Scientist: How does a small helical protein grip a surface where charged side chains lie among exposed hydrophobic ones? That is the problem at this site on a bacterial corrinoid adenosyltransferase.

The target sequence is: MRKGNERGLHLLHTGHGKGKTSAAMNMVYRHLVHEMPVAVVQFVKCTDEYPDGDRRMLLRLGESGFPVQVHTLGTGFSWNSTDEDADKAAARHAFEQAVGFLRDPEIKLVLLDEVHVAIYRGLIDEATVLEGLQQRHPETHVITTGRRAPESFIEAADLVTEMKLIKHHISQKIPAQKGIEF

The 93-residue minibinder starts as: MKEKVIKIMRRMLKLYEKMDSPDFDEEIKEVKKKLKKIFLNYDFGLTKKEKKRILRILDTPVDTEDQFFIPYWKIIKAFEKGYGKEFRDEVLE

Modelled complex:
């Protein structure tokens, strides 16, 4: 690390308000402008019921030649509904993929989108994920997002941002809108 | 029945303010279970595909703000098919 104290950072976005994932996406785009490879792992299933504009945009960027890949949680809790063991297996598999990216010196940024919620729900073990973050390649940045971030992650992270909900348009009877929520 | 549905939907909206509380996950699960029973036992004029989508929504956990906000309006719209367009205003009044 001859450039002073440069190293891979753990950035953590949490809180009840909107902005946790969109702020992380901005850093993904900054990496891609510099042609620095990024891996995005999403711990919330993409379905027709919950359109994912971020996933769709990342796929288009990858198809256009940017060094980005996106992996979304496999078999869905949302349409299998009651199989908690399948959801746990899918979350563990997604994290095993993430560990591969975290240890790959070619990957400069790993985004673990909604991983805090997966831990809170008991889908994957908190200590196991934390160990994976701490054993990542020393120059690789990692962003973890989601409400209810574990205290151990907050203590370990280098930057912690809480998105505090102050006002929301749902209280004004305004429905979800394209480009804002999806 | 309509009045019961209105009360449930109003309760669901109030739970949004409590998303950070430790009770939220259990309370929202209870609300969604009540709504699921209503859609399983009563006909609101939904197609088979529409009913399957609503039931899938009601089985989805609320882990993110979007997983509350987007489904809330889809559920309102589903009830509007049975109760009419004024249903939304009655819930939000």
């Amino acid at each position: 690390m001859r450039k002073g104290n440069e190293r891979g950072l753990h950035l953590l976005h949490t809180g009840h308000g909107k902005g946790k994932t969109s702020a992380a996406m901005n850093m993904v785009y900054r990496h891609l402008v510099h042609e620095m490879p990024v891996a995005v792992v999403q711990f919330v299933k993409c379905t027709d019921e919950y359109p994912d504009g971020d996933r769709r945009m990342l796929l288009r960027l990858g198809e256009s030649g940017f060094p980005v890949q996106v992996h979304t949680l496999g078999t869905g809790f949302s349409w299998n509904s009651t199989d908690e063991d399948a959801d746990k297996a899918a979350a563990r598999h997604a994290f095993e993929q993430a560990v591969g990216f975290l240890r790959d010196p070619e990957i400069k940024l790993v985004l673990l989108d909604e991983v805090h919620v997966a831990i809170y729900r008991g889908l994957i073990d908190e200590a196991t994920v934390l160990e994976g973050l701490q054993q990542r390649h020393p120059e690789t940045h990692v962003i973890t997002t989601g409400r209810r971030a574990p205290e151990s992650f907050i203590e370990a992270a280098d930057l912690v941002t809480e998105m505090k909900l102050i006002k929301h348009h749902i209280s004004q009877k305004i429905p979800a809108q394209k480009g804002i929520e999806f | 029945m309509k009045e019961k549905v209105i009360k449930i939907m109003r309760r669901m909206l109030k739970l949004y303010e409590k998303m950070d509380s430790p009770d939220f996950d259990e309370e929202i699960k209870e609300v969604k279970k009540k709504l699921k029973k209503i859609f399983l036992n009563y006909d609101f004029g939904l197609t088979k595909k529409e009913k399957k989508r609503i039931l899938r929504i009601l089985d989805t956990p609320v882990d993110t703000e979007d997983q509350f906000f987007i489904p809330y309006w889809k559920i309102i719209k589903a009830f509007e098919k049975g109760y009419g367009k004024e249903f939304r205003d009655e819930v939000l009044e």

Colleague: It has to cover nonpolar surface without stranding charges away from water. Every structure and outcome here is computed, and none is measured. Mutations are always in the binder, and each variant is compared with the best design so far, the parent sequence.

Scientist: What comes of R to K at position 56, D to E at 59 and T to S at 60?

Colleague: In helix 3, R56 forms a salt bridge with target E49 and D59 grazes target S81, while loop residue T60 rests on target Y50. The predicted effect is neutral. None of the replacements holds a lasting contact, so the original contacts seem dispensable.

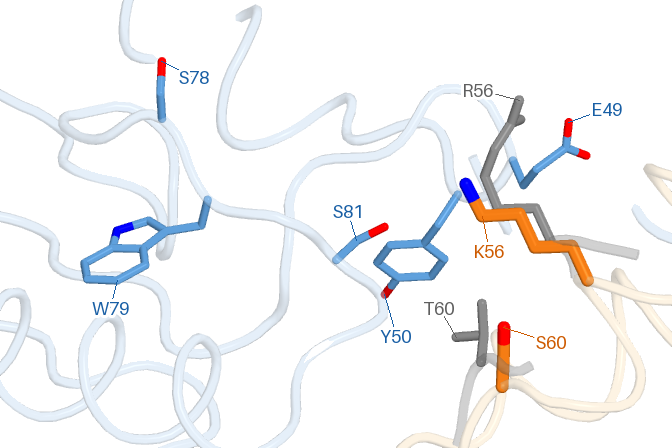
Mutations R to K at 56 and T to S at 60 near target E49 and Y50, with old side chains gray, new ones orange and target residues blue. The close-ups each come from a single predicted structure, whose polar contacts are dashed; the text counts only contacts that most of the models share.

Scientist: And D to Y at position 25 with E to W at 65?

Colleague: D25, in helix 2, hydrogen-bonds to target Y120 and pairs with R147. E65, in helix 4, pairs with target K18 and hydrogen-bonds to H168. The modelled interaction stays about level. Y25 lies against target R121, while W65 keeps the hydrogen bond and covers target H168 and I170, so packing may offset the lost salt bridges.

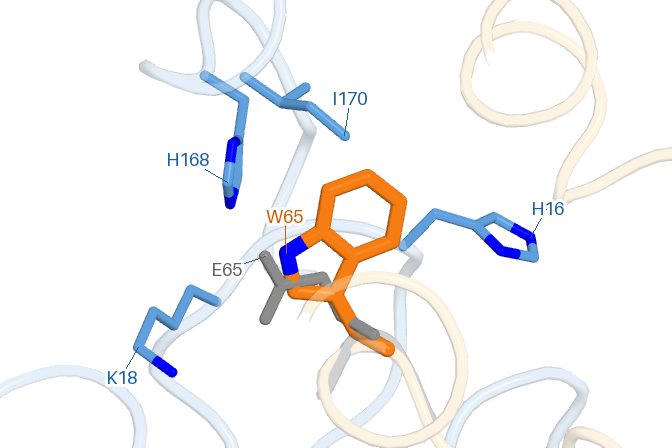
E to W at 65, with target K18, H168 and I170.

Scientist: What about R to T at position 56, P to E at 61 and F to K at 69?

Colleague: R56 pairs with target E49, loop residue P61 touches target R121, and F69 in helix 4 nestles among target H168, H169, I170, P175, A176 and E181. This is a predicted loss. The variant has no reliably placed complex to inspect. Burying a lysine could be costly, but these mutations aren't separated.

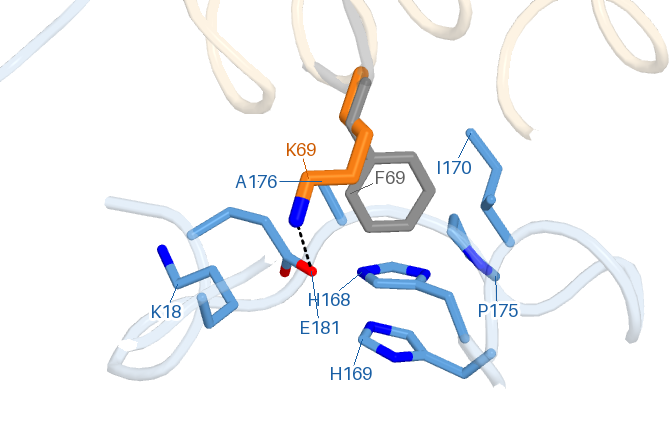
F to K at 69, with target H168, I170, P175 and E181.

Scientist: Does K to N at position 74 matter?

Colleague: K74, in helix 4, engages both the backbone and the charge of target E49. The prediction hardly moves. N74 finds no regular partner, suggesting that this salt bridge contributes little.

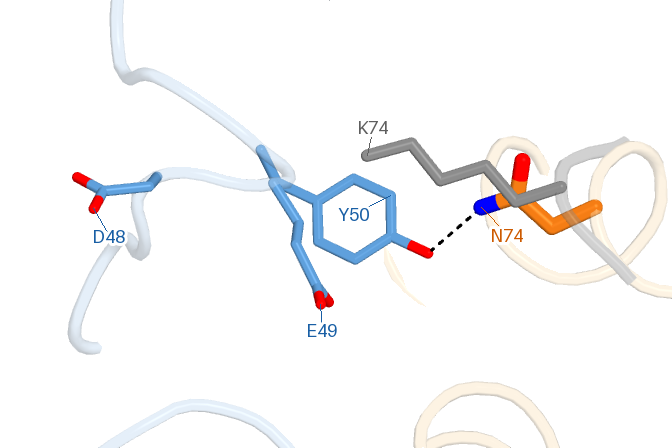
K to N at 74, with target D48, E49 and Y50.

Scientist: How about T to Y at position 60 and F to H at 69?

Colleague: T60 touches target Y50, and F69 occupies the pocket beside target I170. There is no predicted gain or loss. Y60 still meets Y50, while H69 keeps most of the packing and hydrogen-bonds to target E181 and the I174 backbone, which may compensate for burying a polar ring.

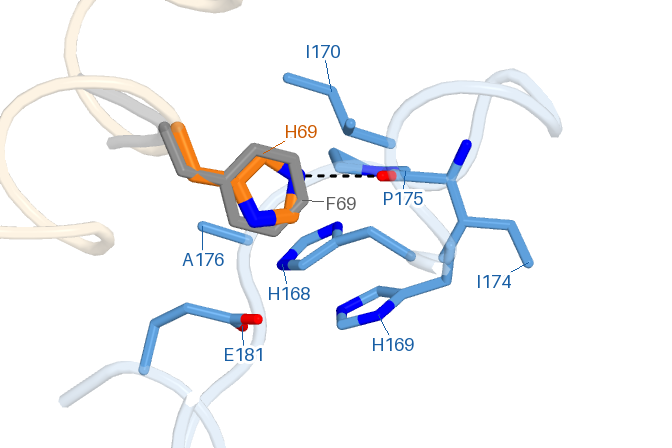
F to H at 69, with target I170, I174 and E181.

Scientist: And D to T at position 59?

Colleague: D59 only brushes target S81, and the predicted effect is neutral. T59 makes no persistent contact, so this side chain probably matters little.

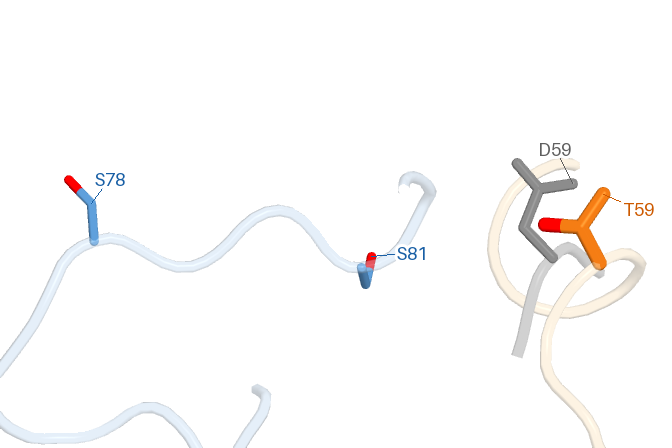
D to T at 59, with target S78 and S81.

Scientist: What happens with R to L at position 56, T to I at 60 and F to V at 69?

Colleague: The originals meet the target's E49, Y50 and I170 pocket, respectively. The modelled interaction is about as strong as before. L56 and I60 both reach target W79, while V69 retains target H168, I170 and E181. New packing might balance a less filled pocket.

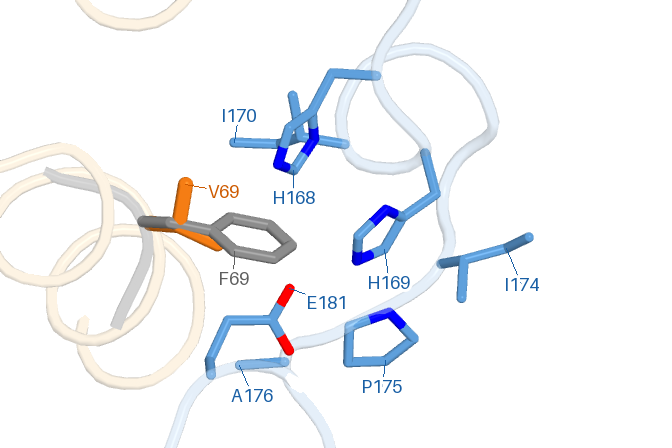
F to V at 69, with target H168, I170 and E181.

Scientist: What does P to D at position 22 do?

Colleague: P22, in helix 2, skims target Y120 and R148. The prediction is essentially unchanged, so the starting design remains the parent sequence. D22 only grazes R148, apparently without forming a useful charge pair.

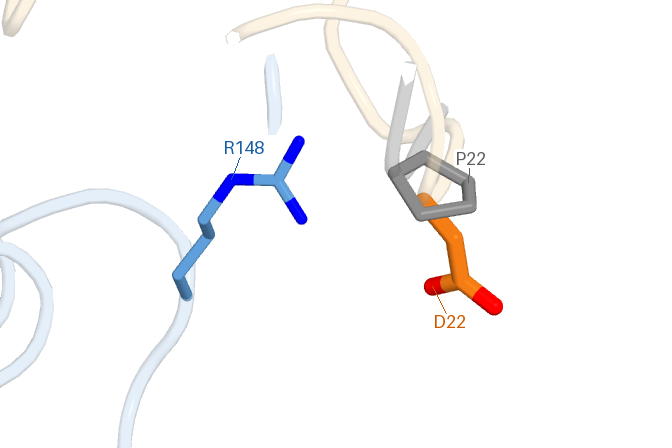
P to D at 22, with target R148.

Scientist: And V to P at position 62, Q to H at 67 and Y to F at 72?

Colleague: The backbone of loop residue V62 hydrogen-bonds to target R147. In helix 4, Q67 touches target Y50 and Y72 has no settled partner. The modelled interaction gets stronger, and this becomes the parent sequence. P62 keeps the hydrogen bond and meets target W79, H67 adds target V44, and F72 reaches target I170. Binder K29, K32 and the D59 backbone also engage W79, although salt bridges to target E49 disappear. Broader nonpolar contact is a plausible cause, but no single mutation can be credited.

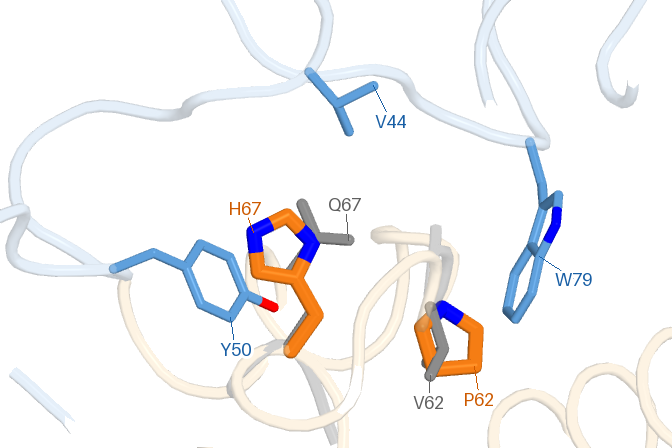
Q to H at 67 and V to P at 62, with target V44, Y50 and W79.

Scientist: How does L to F at position 13 fare?

Colleague: L13, in helix 1, leans on target I170. The predicted effect is neutral. F13 touches the same residue while neighboring contacts shift, so extra bulk seems to add nothing overall.

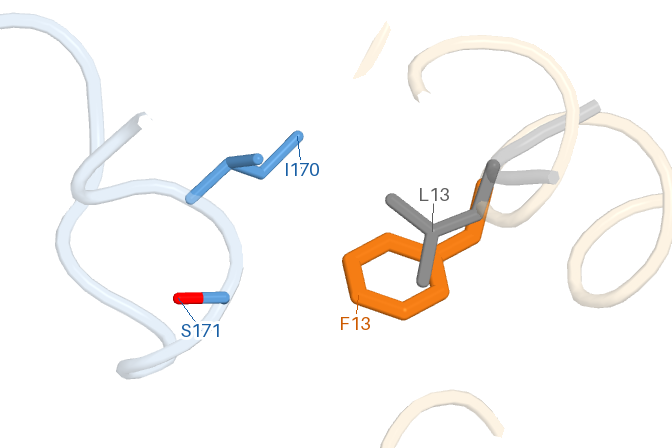
L to F at 13, with target I170 and S171.

Scientist: What about M to F at position 19 with W to Y at 73?

Colleague: M19, in helix 1, touches target H16 and makes backbone hydrogen bonds to H16 and R148. W73, in helix 4, covers target K173, I174 and P175. The predicted effect is negative. No dependable arrangement emerges, so contacts can't explain the loss, and either mutation could be responsible.

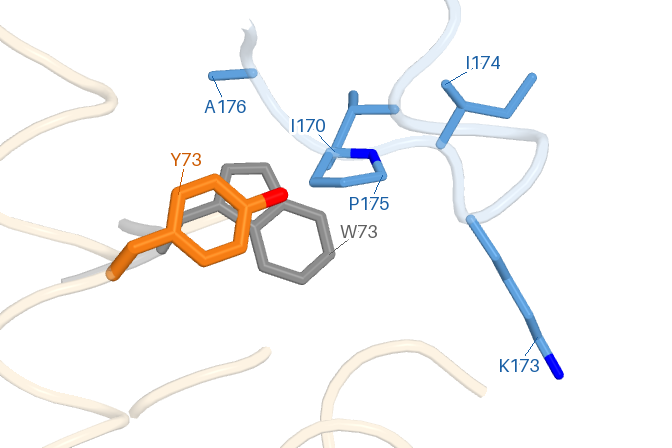
W to Y at 73, with target K173, I174 and P175.

Scientist: And K to E at position 32 with I to L at 57?

Colleague: K32, in helix 2, lies against target W79, and I57, in helix 3, against target E49. The modelled interaction holds steady. E32 hydrogen-bonds to W79 and L57 adds target Y50, but binder P62 leaves W79, perhaps an even trade.

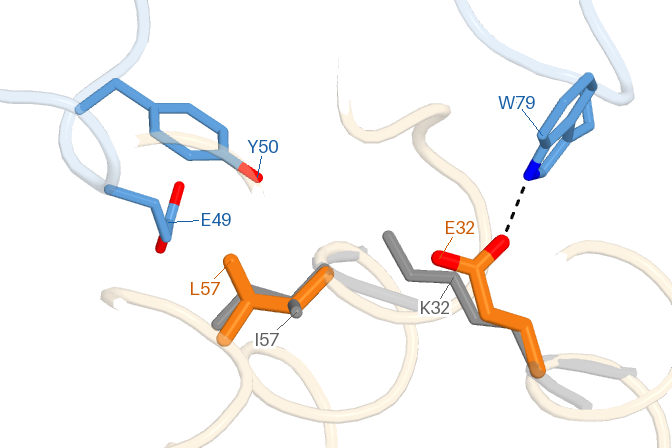
I to L at 57 and K to E at 32, with target E49, Y50 and W79.

Scientist: What follows from E to T at position 65?

Colleague: E65 engages target K18 and H168. The prediction shows no real change. T65 hydrogen-bonds to the backbone of target H16 instead, again suggesting that this position needs no charge.

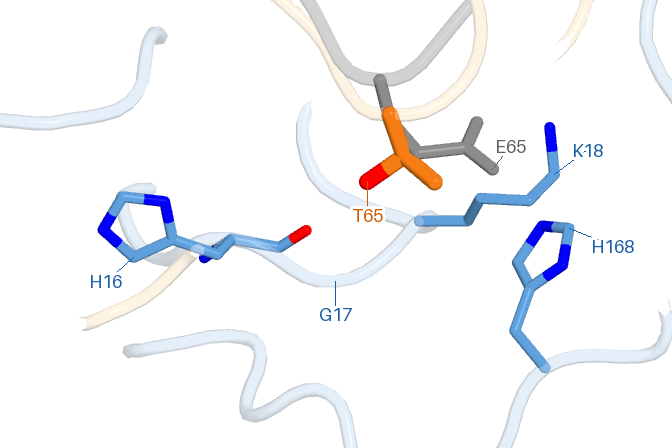
E to T at 65, with target H16, K18 and H168.

Scientist: And L to Y at position 92?

Colleague: L92, in helix 5, rests against target K173. The predicted gain is large, and this variant becomes the parent sequence. Y92 spreads over target I170, S171 and K173 and hydrogen-bonds to the I170 backbone, while binder R88 also meets K173. Tyrosine probably suits this spot because it offers both a broad ring for packing and a hydroxyl for exposed backbone.

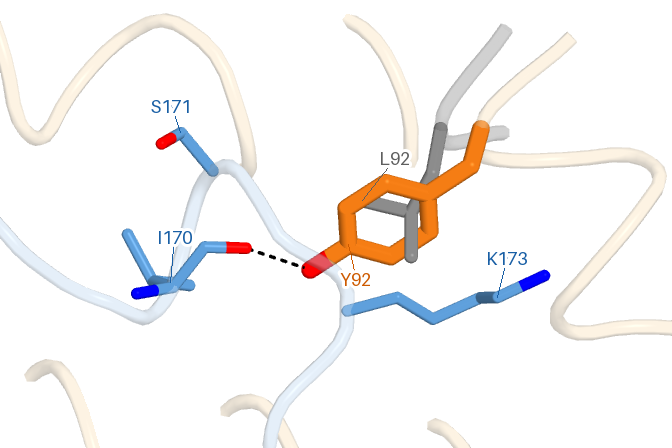
L to Y at 92, with target I170, S171 and K173.

Scientist: What about K to E at position 49 and P to L at 61?

Colleague: Binder K49, in helix 3, has no consistent target partner, while P61 now sits among target F77, S78, W79 and R121. The modelled interaction gets weaker. The new glutamate stays unengaged, L61 merely skims R121, and binder I28, K29 and K32 all lose W79. That points toward the loop mutation.

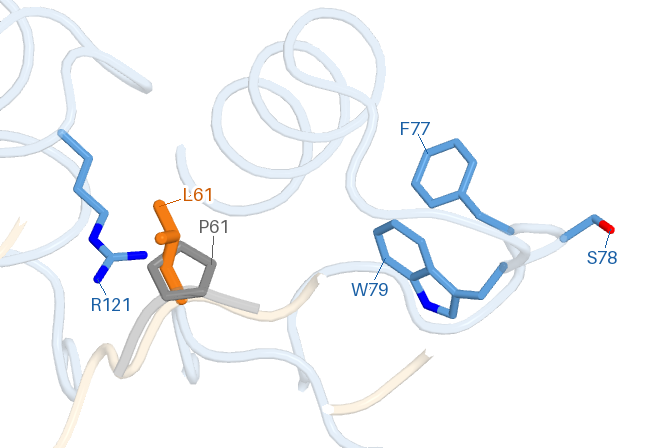
P to L at 61, with target F77, S78, W79 and R121.

Scientist: And P to L at position 61 alone?

Colleague: P61 starts in that same cluster, and the result is a predicted loss. L61 keeps no stable contact and the same helix 2 residues lose target W79, so this mutation suffices. Proline's rigid ring probably shapes the loop in a way that supports the surrounding packing.

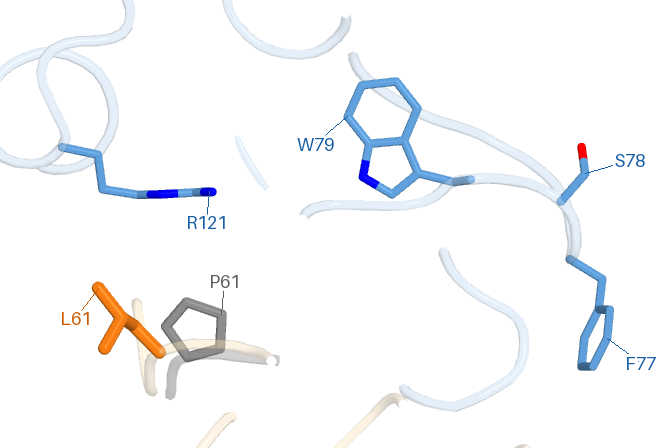
P to L at 61, beside target F77, W79 and R121.

Scientist: What comes of E to K at position 17 with P to G at 71?

Colleague: E17, in helix 1, has no regular target contact, and P71, in helix 4, touches target Y50. The predicted effect is positive, and both mutations are kept. K17 only brushes target H16, and G71 scarcely reaches Y50. Binder Y16 gains hydrogen bonds to target H16 and H168, while binder D25 loses target Y120 and R147. Removing a helical proline may let the binder settle differently, but the contacts give no clear explanation, and neither mutation is isolated.

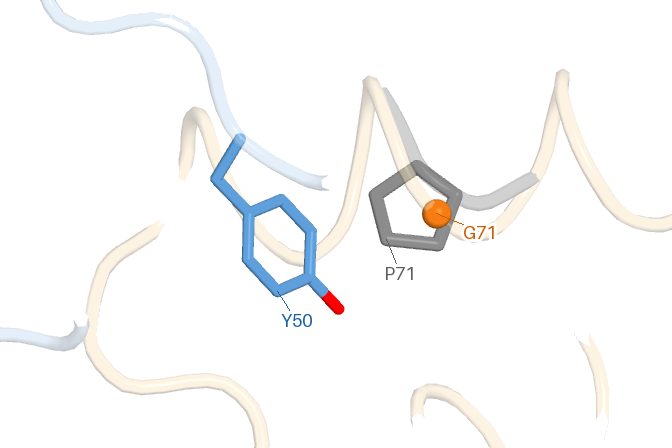
P to G at 71, with target Y50.

Scientist: Which design is best overall?

Colleague: That one, with a large predicted gain over the start. It carries K17, P62, H67, G71, F72 and Y92, and its interface is modelled with confidence.

Its sequence is: MKEKVIKIMRRMLKLYKKMDSPDFDEEIKEVKKKLKKIFLNYDFGLTKKEKKRILRILDTPPDTEDHFFIGFWKIIKAFEKGYGKEFRDEVYE

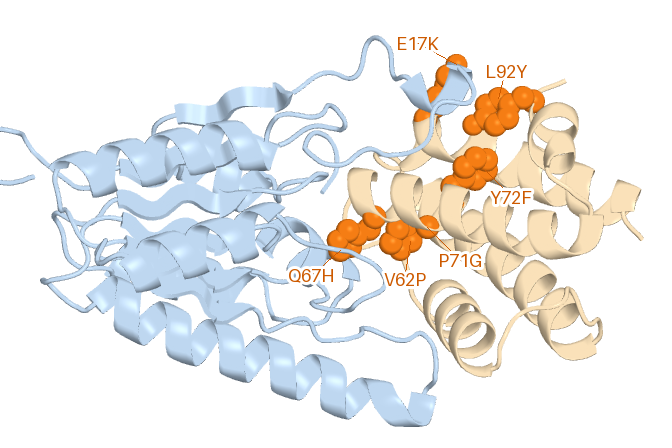
The final complex, with the target pale blue, the binder pale orange and side chains that differ from the start as orange spheres.

Scientist: So what does this target want from a binder?

Colleague: The predictions favor nonpolar and aromatic cover over the target stretch from H168 to P175, supplied by binder L13, Y16, F68, F69, F72, W73 and Y92. The clearest single lesson is tyrosine at 92, which combines packing with a hydrogen bond to target backbone. They also favor proline at 61, in a loop that joins helix 2 around target W79. P62, H67 and F72 are supported only as a group, as are K17 and G71.

Salt bridges from binder positions 25, 56, 65 and 74 look replaceable, and position 69 accepts histidine or valine alongside other mutations. The predictions argue against leucine at 61 and, with individual blame unresolved, against combining T56, E61 and K69, or F19 with Y73.